Biochemist: A methionine on a loop of our target, a DUF3830 family protein from Deinococcaceae, meets three helices of an 82-residue minibinder.

The target sequence is: MLLTFRFGDEVLRADLDPANAPRTCEALTGALVEPVRIRVKHAMFTGPEMSMQLPHDRYAHLLEVPQEAATILPQPGQVLFTPLPAYVWPGARTPILDLGLYYGPHARTFFPVGWLPGNAFARVRPEDFEAMRRIGAGLLDTGARDVELTVQGR

The starting binder is: MSKRRITKEEVKELRRVFDENFGYNQDTMNERPEELYTERQFQRLVLSVVPGFETYADFWDAYAEAYRRLSNDPEVRELLFR

Structural biologist: That is target Met44, next to Phe45. All the structures and binding effects here are computed, and would need confirming by experiment.

Biochemist: The first round changes binder Phe18 to Val and Asn25 to Glu, in helix 1. Phe18 rests on target Phe45 and Pro112, and Asn25 on Met44. Does predicted binding improve?

Structural biologist: No, it is predicted to bind worse, so the start remains our working design. The variant cannot be placed reliably. Valine may cover the nonpolar patch less well, but either substitution could be responsible.

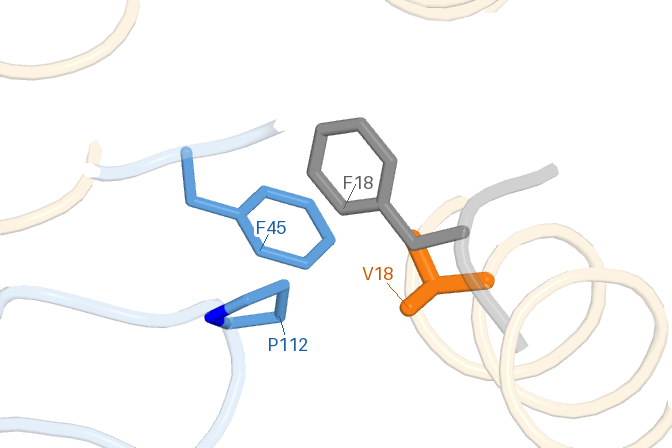
Binder Phe18 to Val near target Phe45 and Pro112, with the old side chain gray, the new one orange and target residues blue. Each close-up shows one of several predicted models, with close polar atoms joined by dashes; the discussion ignores those that don't recur across predictions.

Biochemist: Binder Phe22 touches target Met44, Phe45 and Trp89, while Tyr63, in helix 3, touches target Phe110. True or false: Phe22 to Gln with Tyr63 to Thr would favor binding.

Structural biologist: False; the pair is expected to disfavor it. No dependable binding arrangement emerges. Removing aromatic rings from a hydrophobic surface probably hurts, though their contributions cannot be separated.

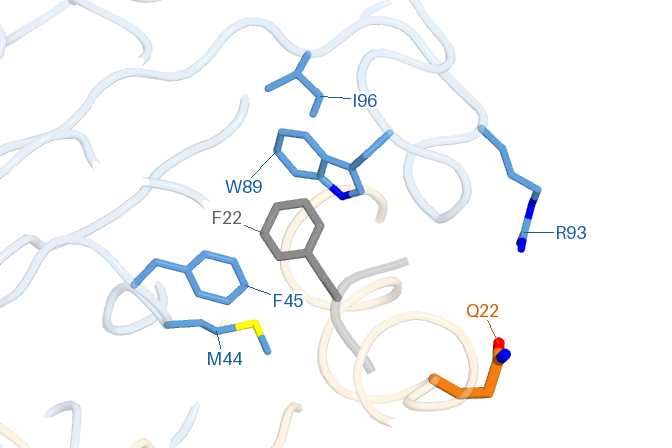
Binder Phe22 to Gln, laid onto the earlier design's pose, near target Met44, Phe45 and Trp89.

Biochemist: In helix 2, binder Glu39 forms a salt bridge with target Lys41, touches His42 and bonds backbone to backbone with Leu140. Would Glu39 to Tyr improve our hit?

Structural biologist: No, it is a lateral change in the prediction, and is not kept. The variant's placement is uncertain, so contacts cannot explain the result.

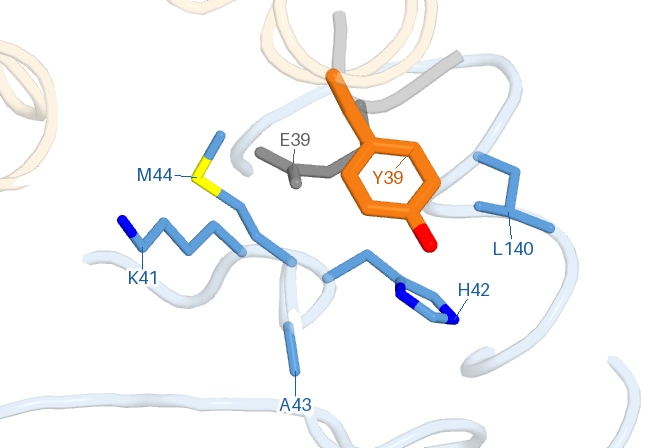
Binder Glu39 to Tyr near target Lys41, His42 and Leu140.

Biochemist: In helix 1, binder Arg15 grazes target Trp89, Pro90, Pro112 and Val113, and Met29 lies against target Lys41 and Gln53. How does Arg15 to Leu with Met29 to Ile alter the interaction?

Structural biologist: The modelled interaction is greatly enhanced, and both enter the working design. Leu15 only brushes target Pro112, while Ile29 contacts target Arg39 and Ala144, its backbone hydrogen bonding to Arg39. The binder shifts, bringing its Phe22 onto target Ala92 and Ile96 and its Gln26 into a hydrogen bond with the target's Arg93 backbone. Better overall seating may explain the gain, but neither substitution can take sole credit.

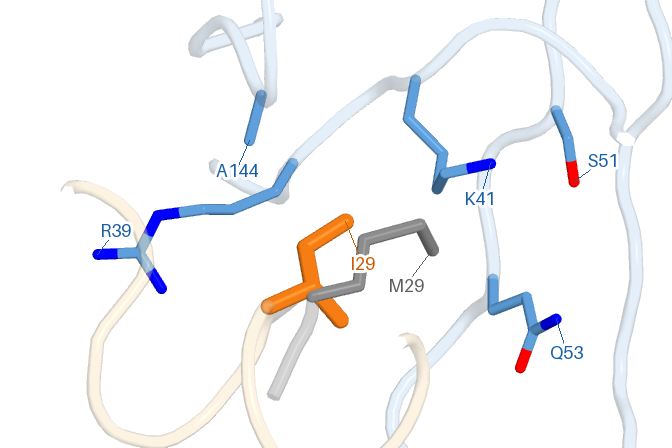
Binder Met29 to Ile near target Arg39, Lys41, Gln53 and Ala144.

Biochemist: Binder Thr38, in the loop before helix 2, sits against target Asp141 and Thr142. Would Thr38 to Leu make a stronger or weaker candidate?

Structural biologist: Far weaker, by the prediction, and without a reliable pose. I suspect this polar spot suits a small polar side chain better than a larger, greasy one.

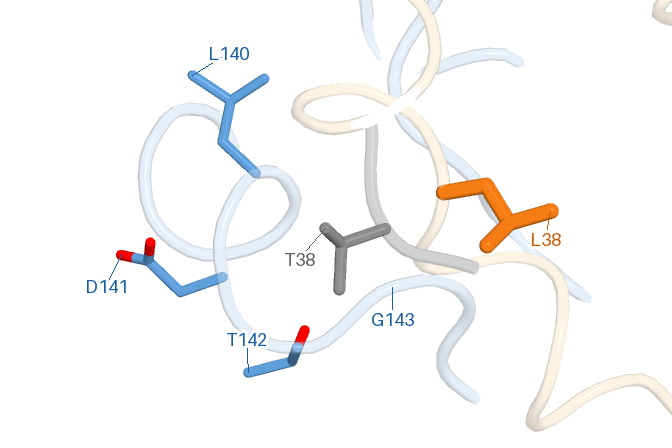
Binder Thr38 to Leu near target Asp141, Thr142 and Gly143.

Biochemist: Binder Asp19, in helix 1, touches target Pro90 and hydrogen bonds to the Gly91 backbone. Binder Pro33, in the loop, leans on target Arg39. Does Asp19 to Ser with Pro33 to Glu help?

Structural biologist: No, computed binding is much worse. Neither new residue holds a consistent contact, and although binder Gln26 reaches target Trp89 and Ile96, Phe22 leaves Ala92 and Ile96. Either original residue may help seat the binder.

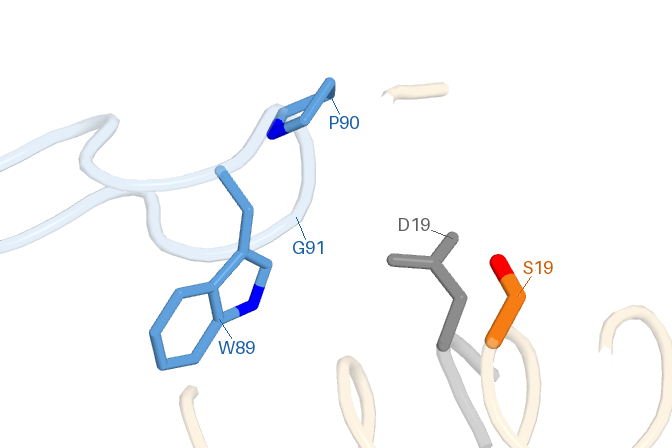
Binder Asp19 to Ser near target Trp89, Pro90 and Gly91.

Biochemist: Binder Phe42, in helix 2, presses on target Met44, whose backbone accepts a hydrogen bond from binder Tyr56 in helix 3. True or false: Phe42 to His with Tyr56 to Phe would favor binding.

Structural biologist: False; predicted binding falls. His42 still touches target Met44, and Phe56 meets target Phe45 but lacks the hydroxyl for that bond. The missing bond, the more polar ring at 42, or both could be the cost.

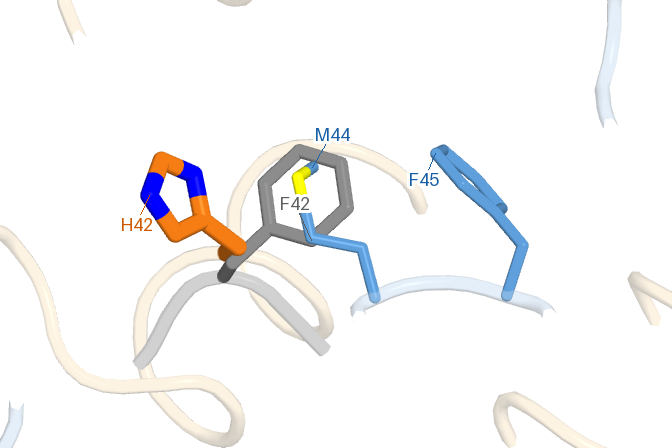
Binder Phe42 to His near target Met44 and Phe45.

Biochemist: Back to binder Thr38, against target Asp141 and Thr142. Would swapping in the Thr38 to Phe variant be an improvement?

Structural biologist: No, a large predicted setback. The ring merely skims target Met44, and the binder loses polar links to target Arg93 and Arg39. As with leucine, hydrophobic bulk here seems to unseat it.

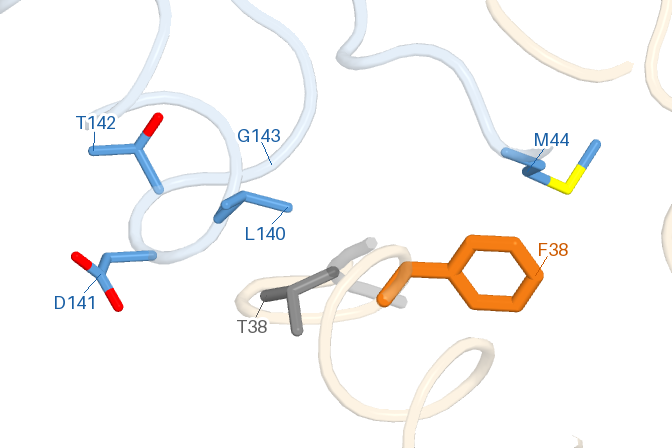
Binder Thr38 to Phe with target Met44, Asp141 and Thr142.

Biochemist: Binder Glu39 now contacts target His42 and Leu140, and Ala64, in helix 3, touches target Phe110. What does Glu39 to Gln with Ala64 to Pro do to the interaction?

Structural biologist: It leaves the computed interaction about the same, so the pair is not adopted. Gln39 adds hydrogen bonds to the backbone of target Ala43 and Met44, and Pro64 adds contact with target Arg108. Proline tends to strain helices, so a gain and a cost might cancel.

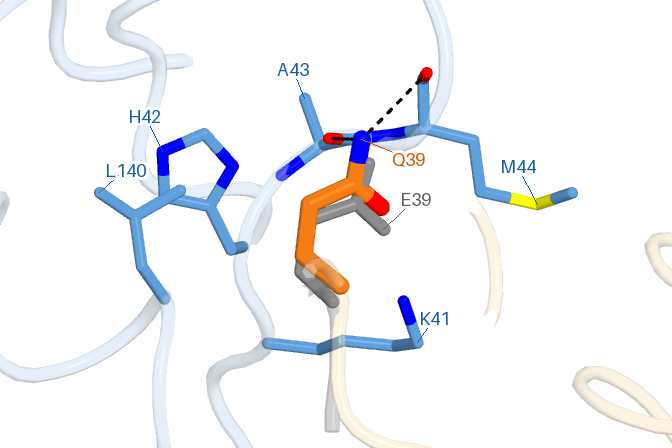
Binder Glu39 to Gln near target His42, Ala43, Met44 and Leu140.

Biochemist: And binder Ala64 to Met alone, where alanine touches target Phe110: stronger or weaker?

Structural biologist: Stronger, the prediction suggests, and it joins the working design. Met64 keeps target Phe110 and reaches Arg108 and Trp115. Its long, flexible side chain probably fills space that alanine leaves open, while suiting a helix.

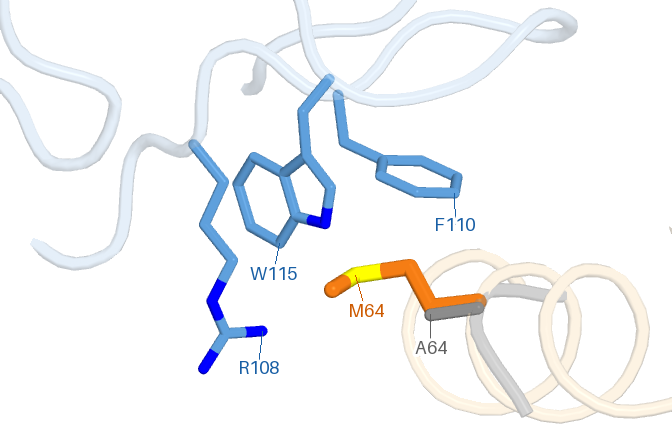
Binder Ala64 to Met near target Arg108, Phe110 and Trp115.

Biochemist: Binder Pro33 rests on target Arg39. Does Pro33 to Phe make it bind better?

Structural biologist: No, modelled binding drops sharply. Phe33 lands on target Met44 instead, and helix 1 loses contacts with target Pro90, Ala92 and Ile96. Proline's rigidity may hold the loop in a shape that fits.

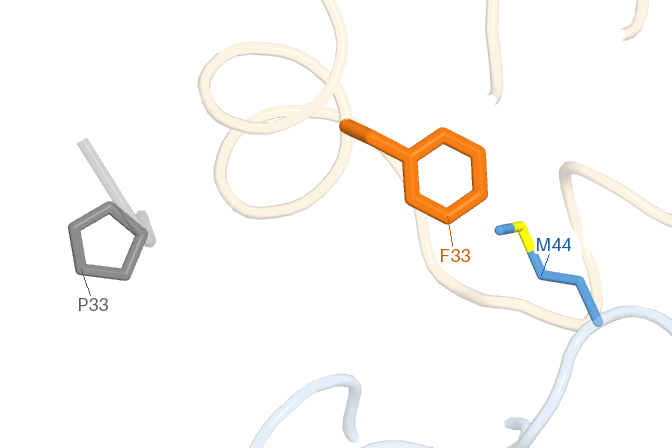
Binder Pro33 to Phe near target Met44, with the old binder laid onto the new pose.

Biochemist: True or false: binder Pro33 to Tyr, at that same contact with target Arg39, would favor binding.

Structural biologist: False; it is predicted to disfavor binding strongly. Tyr33 finds no lasting partner, and binder Ile29 loses its packing against target Arg39 and Ala144. That again points to proline shaping the loop.

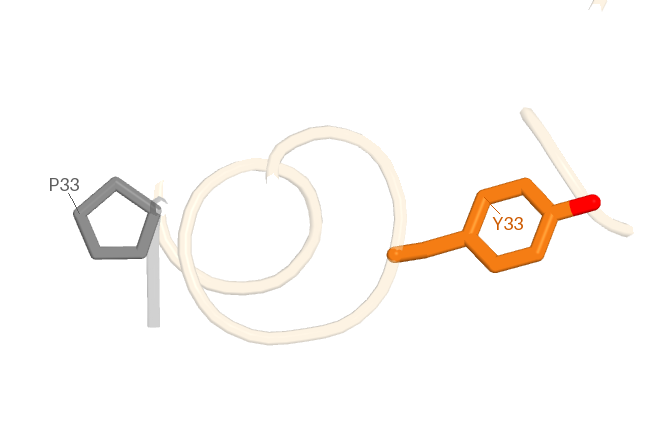
Binder Pro33 to Tyr, with the old binder laid onto the new pose and no target residue close enough to draw.

Biochemist: Would binder Phe42 to Asp, replacing the ring against target Met44, improve our hit?

Structural biologist: No, a major computed setback. Asp42 still touches target Met44 and even forms a salt bridge with Lys41. That apparently cannot repay losing the ring and placing a charge against a nonpolar side chain.

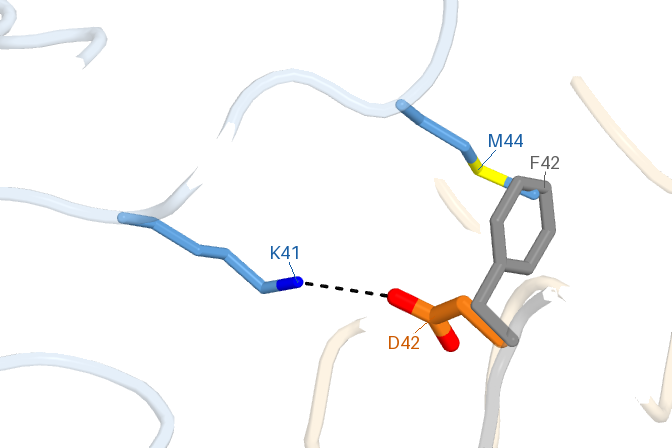
Binder Phe42 to Asp near target Lys41 and Met44.

Biochemist: Binder Asn21, in helix 1, hardly reaches target Met44. How does Asn21 to Ile alter things?

Structural biologist: Predicted binding is essentially unaltered, so asparagine stays. Ile21 settles against target Met44, but perhaps adds little to a residue already well covered.

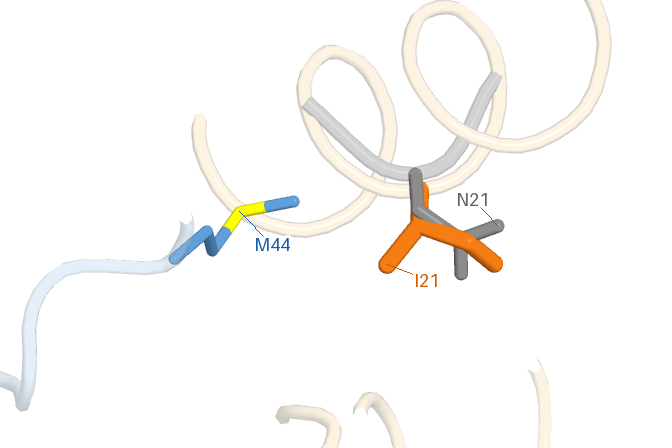
Binder Asn21 to Ile near target Met44.

Biochemist: In the working design, Glu39 pairs with target Lys41 and contacts His42 and Leu140, while Tyr56 bonds to the target's Met44 backbone. Is Glu39 to Gln with Tyr56 to Glu stronger or weaker?

Structural biologist: Neither; it is modelled as equivalent, and the working design stands. Gln39 bonds to the backbone of target Ala43 and Met44, while Glu56 has no stable contact. Opposing effects are possible.

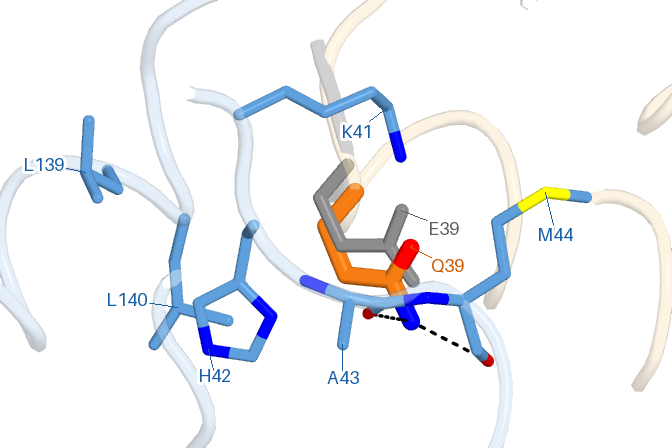
Binder Glu39 to Gln near target Lys41, Ala43, Met44 and Leu140.

Biochemist: This round is binder Glu39 to Gln alone, starting from those same contacts with target Lys41, His42 and Leu140. Does binding improve?

Structural biologist: Yes, predicted binding goes up, and the substitution is carried forward. Gln39 gives up the salt bridge, keeps target His42 and Leu140, and bonds to the Ala43 and Met44 backbone. An amide can both donate and accept hydrogen bonds, which likely suits that loop. This also implies that Tyr56 to Glu cancels the benefit in the previous round.

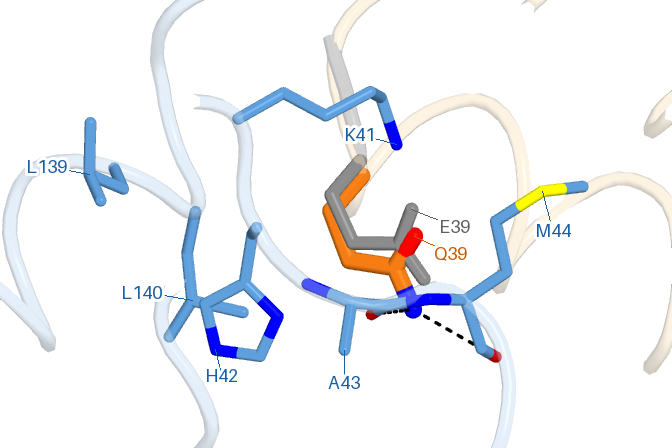
Binder Glu39 to Gln near target His42, Ala43, Met44 and Leu140.

Biochemist: Binder Gln43, in helix 2, just brushes target Leu140. True or false: Gln43 to Glu would favor binding.

Structural biologist: False; expected binding is about unchanged, so glutamine stays. Glu43 brushes the same residue, and is probably too peripheral for its charge to matter.

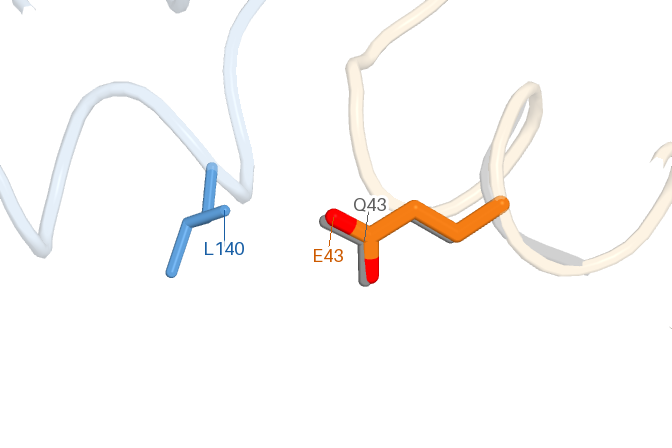
Binder Gln43 to Glu near target Leu140.

Biochemist: Binder Phe22 nestles among target Phe45, Trp89, Ala92 and Ile96. Would Phe22 to His improve on the working design?

Structural biologist: No, a large setback is predicted. His22 makes no persistent contact, and binder Asn25 loses its packing on target Lys41 and Met44. The pocket seems to prefer a nonpolar ring, consistent with the round that includes glutamine here.

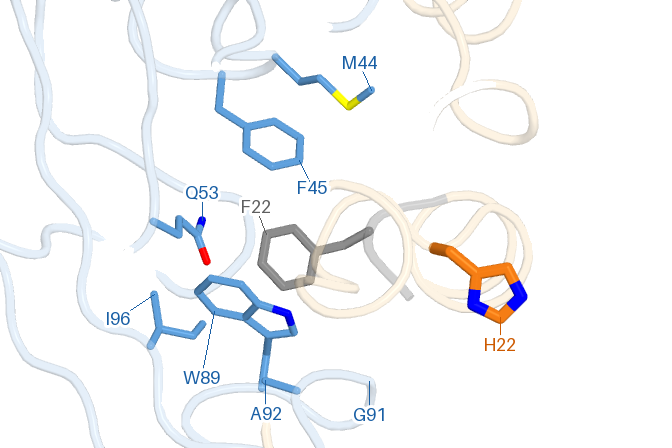
Binder Phe22 to His near target Phe45, Trp89, Ala92 and Ile96.

Biochemist: Which design ranks best overall?

Structural biologist: The one carrying Arg15 to Leu, Met29 to Ile, Glu39 to Gln and Ala64 to Met, predicted to bind far better than the start. Its sequence is: MSKRRITKEEVKELLRVFDENFGYNQDTINERPEELYTQRQFQRLVLSVVPGFETYADFWDAYMEAYRRLSNDPEVRELLFR

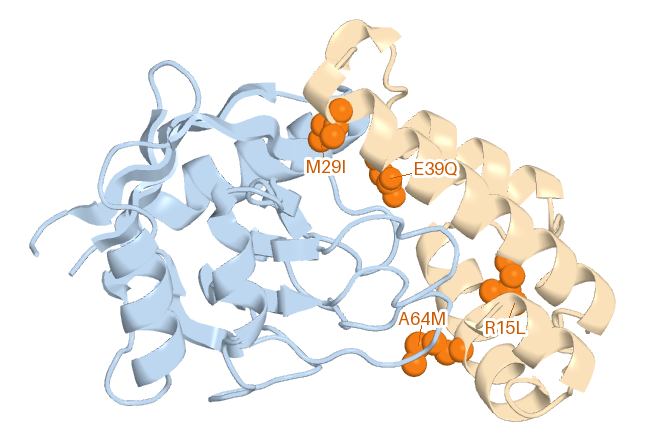
The final complex, with the target pale blue, the binder pale orange and side chains that differ from the start as orange spheres.

Biochemist: So what does this target want from a binder?

Structural biologist: The predictions favor nonpolar rings at binder positions 22 and 42, covering the target around Met44, Phe45 and Trp89, and a long hydrophobic side chain at 64, against target Phe110 and Trp115. They favor a neutral amide at 39 and, by inference, tyrosine at 56, both bonding to the backbone of the target's Met44 loop. Binder Leu15 and Ile29 are supported only as a pair, and evidence for Phe18, Asp19 and Tyr63 also comes only from paired substitutions. Modelled salt bridges join binder Asp27, Arg40 and Asp61 to target Arg93, Asp141 and Arg108, respectively, though no round tests them.

The predictions also favor keeping Pro33 and the small, polar Thr38 in the binder's loop. They argue against bulky replacements at either, and against polar or charged side chains at 22 and 42, even when a new salt bridge is on offer.